Mutations in a minibinder against terminase gpP N-terminus-related DNA-binding protein

The target was the terminase gpP N-terminus-related DNA-binding protein from Bacteroidaceae, possibly a single domain of it.

Target sequence: MADLKSEQKKMLARELYMIGNNTFEEIAQKVGAQRQTISRWAKAGKWDALKTGMSITREQSLKNMYQQLDEMNSAILARDPGKRHPDTKEADVMAKLATAIKKLENDVGISDIISVGMRFGEFLRRIDLDKAKEYVKLWDVFLKEQIK

Starting binder sequence: SDSEDTLFFLILALQTLVFKGMVAVREALEGNSAAIEAAEALQKAGKIVVDMIDALAKKMGEDEVDDLDKELIERAKKRFKEFEKALEEVKKR

All structures and binding effects here were model predictions, and experiments might show something different.

What L68E produced, in binder helix 3, was weaker predicted binding than the starting design, the first reference. The leucine had rested against target K133, E134 and K137. The glutamate formed a salt bridge with K137 but sat near the target's acidic D130 and E134. Giving up the leucine's fit for a charge in such mixed surroundings probably cost more than the bridge returned.

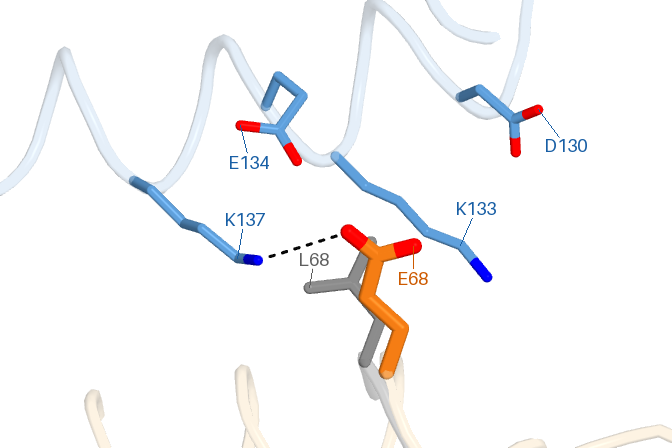
L68E beside target D130, K133, E134 and K137, with the old side chain gray, the new one orange and target residues blue. Here and below, any dashes link polar atoms that lie close in one sampled model; the discussion ignores those that don't recur across predictions.

Looked at L17K with K20R, in helix 1. The predicted call was greatly reduced binding. Binder position 17 traded a nonpolar contact with target I19 for a salt bridge with E15, while R20 lay against target I114 as the lysine had. Losing the leucine may have mattered, but the two mutations were not separated.

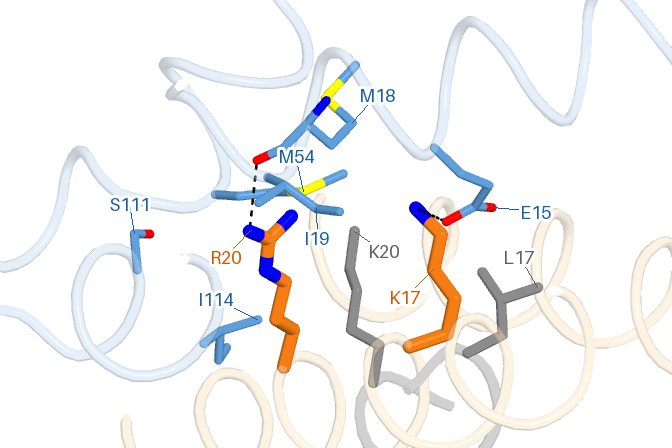
L17K and K20R with target E15, M18, I19, M54, S111 and I114.

Per the model, binding after L17D with A45T moved sharply downward. Binder L17 had touched target I19, and A45, in helix 2, had touched target E15. Neither replacement held a steady contact. An acid near E15 and a branched side chain in alanine's small space were both plausible liabilities.

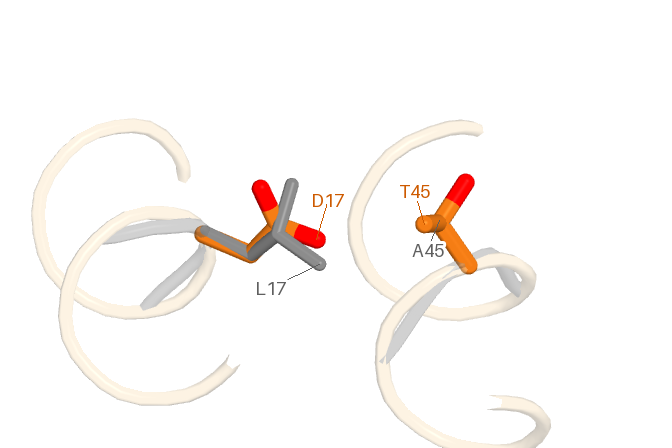
L17D and A45T, with the old binder laid onto the new pose and no target residue close enough to draw.

After I48T with R75Y, the predicted affinity was lower. In helix 2, T48 still reached target L4, Q8 and L12, though with less nonpolar surface than isoleucine. In helix 3, Y75 replaced a salt bridge to target D140 with hydrogen bonds to D140 and K144. Either change could have been responsible.

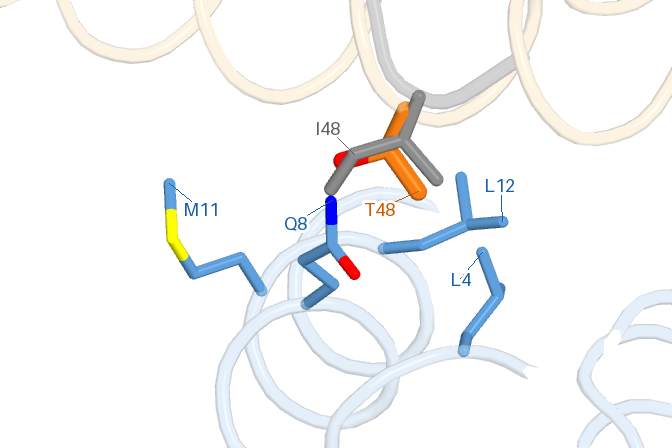
I48T with target L4, Q8, M11 and L12.

What F8L with R75M produced was essentially unaltered predicted binding. In helix 1, the phenylalanine had spanned target G121, R125, L129, A132, K133 and V136, of which leucine kept only R125 and K133. M75 gave up the salt bridge but lay along target V136, K137 and D140, perhaps compensating. The starting design remained the reference.

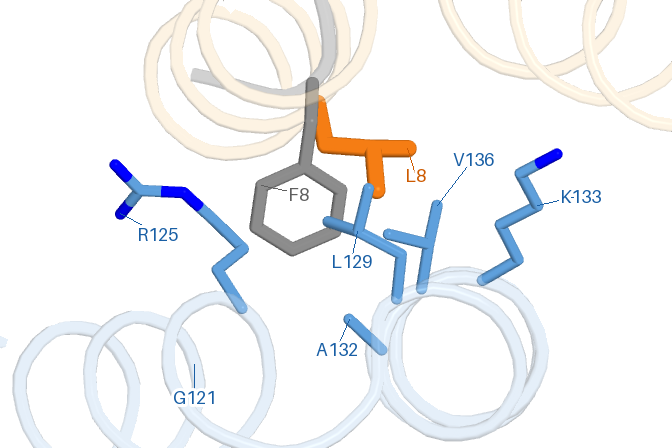
F8L with target G121, R125, L129, A132, K133 and V136.

Looked at F19M with E27M, both in helix 1. The predicted call was enhanced binding. M19 kept the ring's contacts with target I114, L143 and I147, lost I110 and Q146, and added D140. M27 touched target D107, whereas the glutamate had held no steady contact. A flexible chain may have suited the hydrophobic patch, and removing an acid near D107 may also have helped. This mutant became the reference.

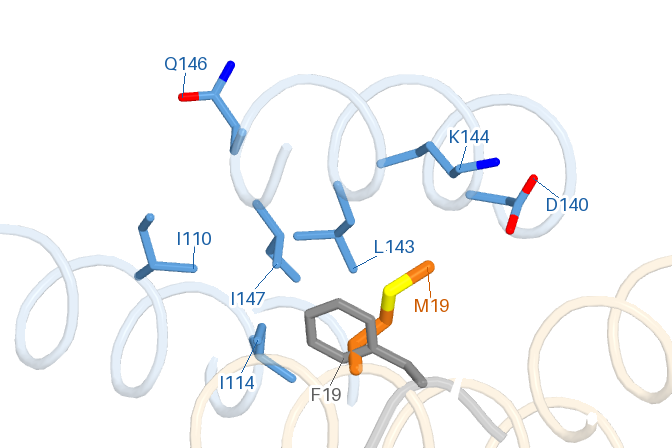
F19M with target I110, I114, D140, L143, K144, Q146 and I147.

Per the model, binding after E30N with N32Y moved upward. N30, in helix 1, stayed against target K103 without the glutamate's like charge beside D107. In the following loop, N32 had made no lasting contact, but tyrosine lay against target T57, R58, S61 and L104 and hydrogen-bonded to the backbone of M54 and R58. Binder M27 also gained target L104 and V108. The wider interface and the relieved repulsion could both have contributed, and both mutations were carried forward.

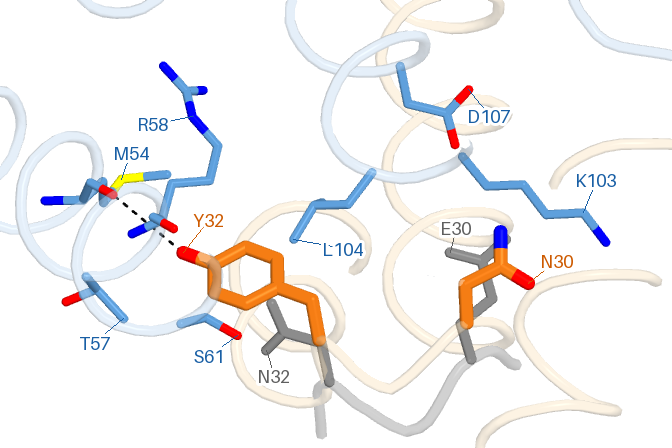
E30N and N32Y with target M54, T57, R58, S61, K103, L104 and D107.

After L17N with E82Q, the computed affinity was lower. Binder L17 had only grazed target L12, E15 and I19, and asparagine made no steady contact. In helix 3, Q82 lost the glutamate's salt bridge with target K144. That bridge was a possible cause, although this was also another unfavorable mutant lacking L17.

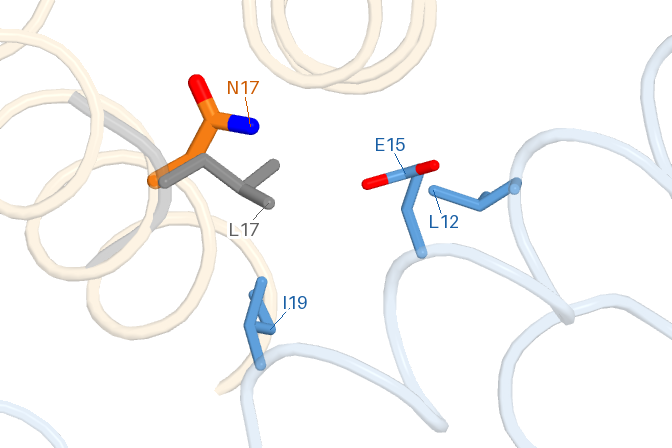
L17N with target L12, E15 and I19.

What A41S produced, in helix 2, was no real change in predicted binding. The alanine had just brushed target R14 and E15, and serine hydrogen-bonded to both. Those bonds may only have replaced ones to water. The mutation was not kept.

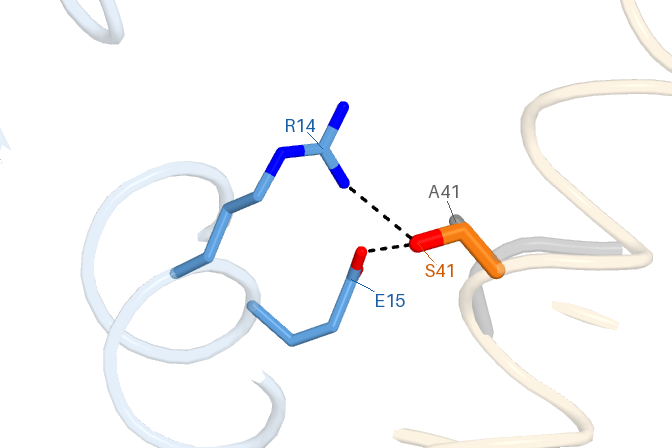
A41S with target R14 and E15.

Looked at Q15H, in helix 1. The predicted call was about the same binding. Glutamine's hydrogen bond to the backbone of target V136 gave way to one from histidine to target D140, apparently an even trade. The reference kept Q15.

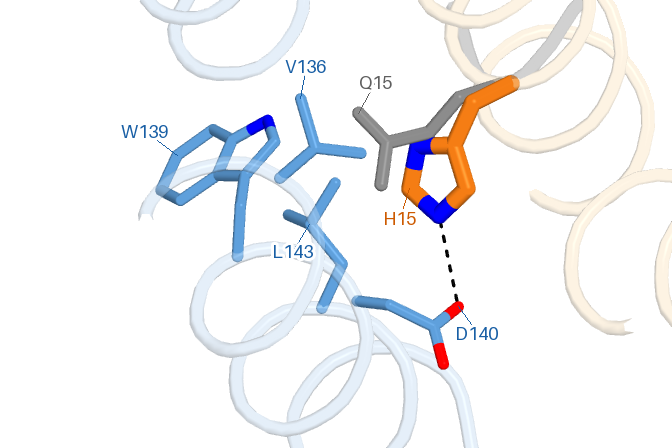
Q15H with target V136, W139, D140 and L143.

Per the model, binding after A13L moved upward. In helix 1, the alanine had scarcely reached target M118, whereas leucine settled against it. The larger nonpolar side chain probably filled spare room beside the methionine, outweighing a few contacts lost elsewhere. This mutant became the reference.

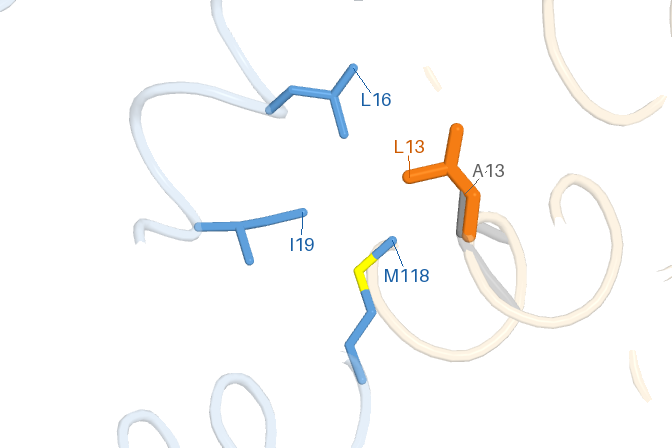
A13L with target L16, I19 and M118.

After T16G, the predicted affinity was much lower. The threonine, in helix 1, had sat against target I19 and M118, while glycine managed only a faint contact with I114. Removing the side chain likely left a gap among hydrophobic residues, and glycine may also have destabilized the helix.

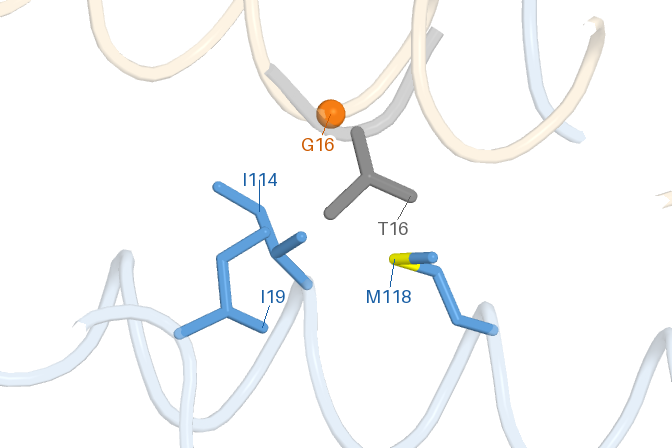
T16G with target I19, I114 and M118.

What L12A with A45S produced was weaker predicted binding. Binder L12, in helix 1, had covered target M118, G121 and E122, and alanine hardly reached M118. S45 kept its contact with target E15 and added a hydrogen bond. The lost leucine packing seemed the likelier cause, though it was not tested alone.

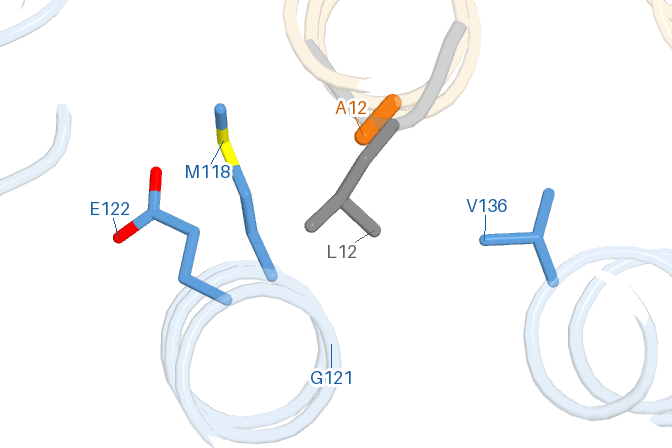
L12A with target M118, G121, E122 and V136.

Looked at L68F with E71L, in helix 3. The predicted call was greatly reduced binding. F68 added target A132 to the existing K133 contact, while L71 lost the salt bridge with target K137. Farther away, binder K20 lost its contacts with target I114 and the S111 backbone. The bulkier ring may have shifted the binder, but its effect could not be separated from that of E71L.

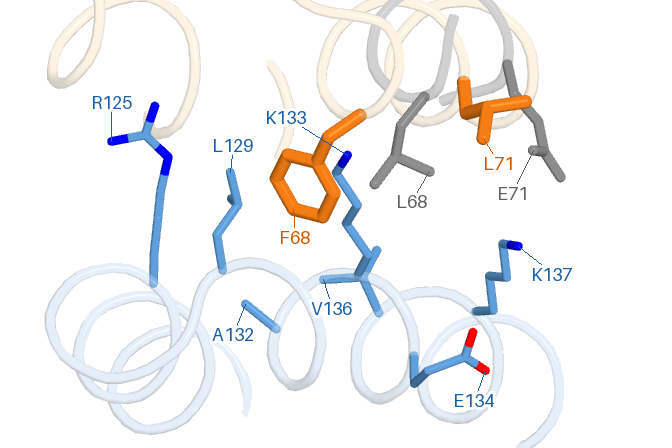
L68F and E71L with target R125, L129, A132, K133, E134, V136 and K137.

Per the model, binding after N30Y with E71Q moved neither up nor down appreciably. Y30 touched target A100 and K103, just as asparagine had. Q71 lost the salt bridge to target K137, suggesting that the bridge was dispensable unless the tyrosine masked its loss. Neither mutation was kept.

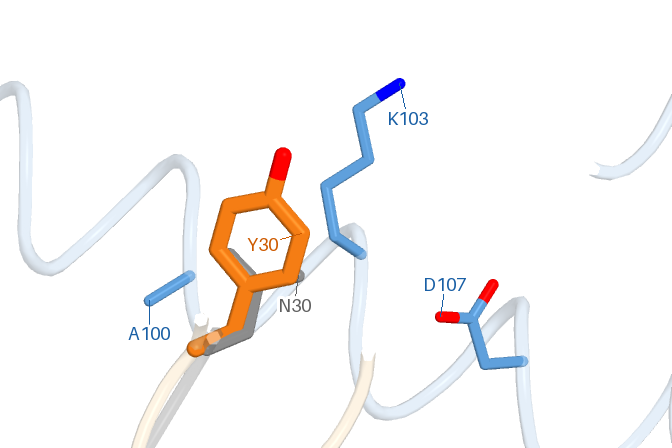
N30Y with target A100, K103 and D107.

After L17V, the predicted affinity was lower. The leucine's marginal contacts with target E15 and I19 disappeared, which hardly explained the result. Since every mutant lacking binder L17 fared worse, leucine's length and helix-forming tendency may have supported the binder's own structure.

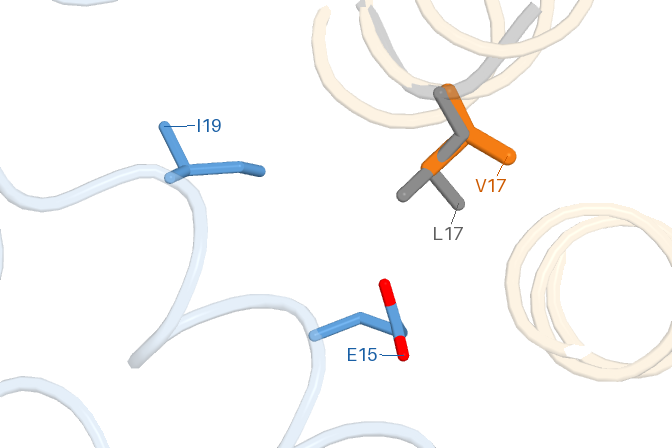
L17V with target E15 and I19.

The best design was the reference reached with A13L, carrying A13L, F19M, E27M, E30N and N32Y. It had a confidently modelled interface and was predicted to bind far better than the starting design.

Final binder sequence: SDSEDTLFFLILLLQTLVMKGMVAVRMALNGYSAAIEAAEALQKAGKIVVDMIDALAKKMGEDEVDDLDKELIERAKKRFKEFEKALEEVKKR

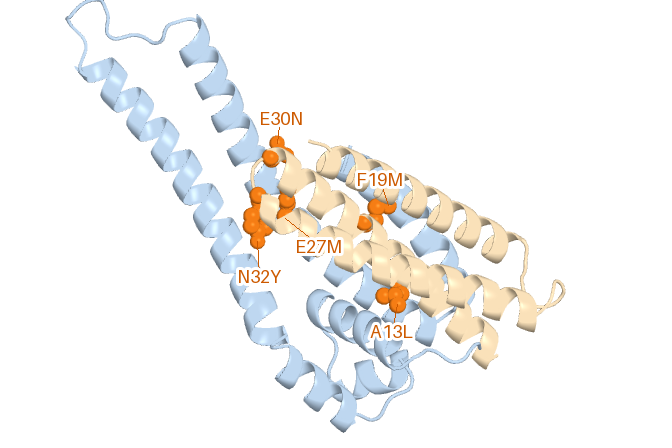
The final complex, with the target pale blue, the binder pale orange and side chains that differ from the start as orange spheres.

The predictions favored nonpolar packing from binder helix 1, with leucines at 12 and 13 and threonine at 16 around target M118, and methionine at 19 against target I114, L143 and I147. They also favored a patch around target R58, L104 and D107, served by methionine at binder position 27, a neutral residue at 30 and tyrosine at 32, although each arrived in a double mutant. Binder helix 3 supplied complementary charges to target K133, K137, D140 and K144, but the salt bridges from binder E71 and R75 could each be lost in a mutant with little predicted change.

The predictions argued against replacing binder L17 or L68, removing the side chain at 16 and, less certainly, shrinking 12 or making 48 polar. They also disfavored placing acids beside the target's own acids. New hydrogen bonds or salt bridges alone brought no predicted gain, and the one single mutation that did added nonpolar bulk against target M118.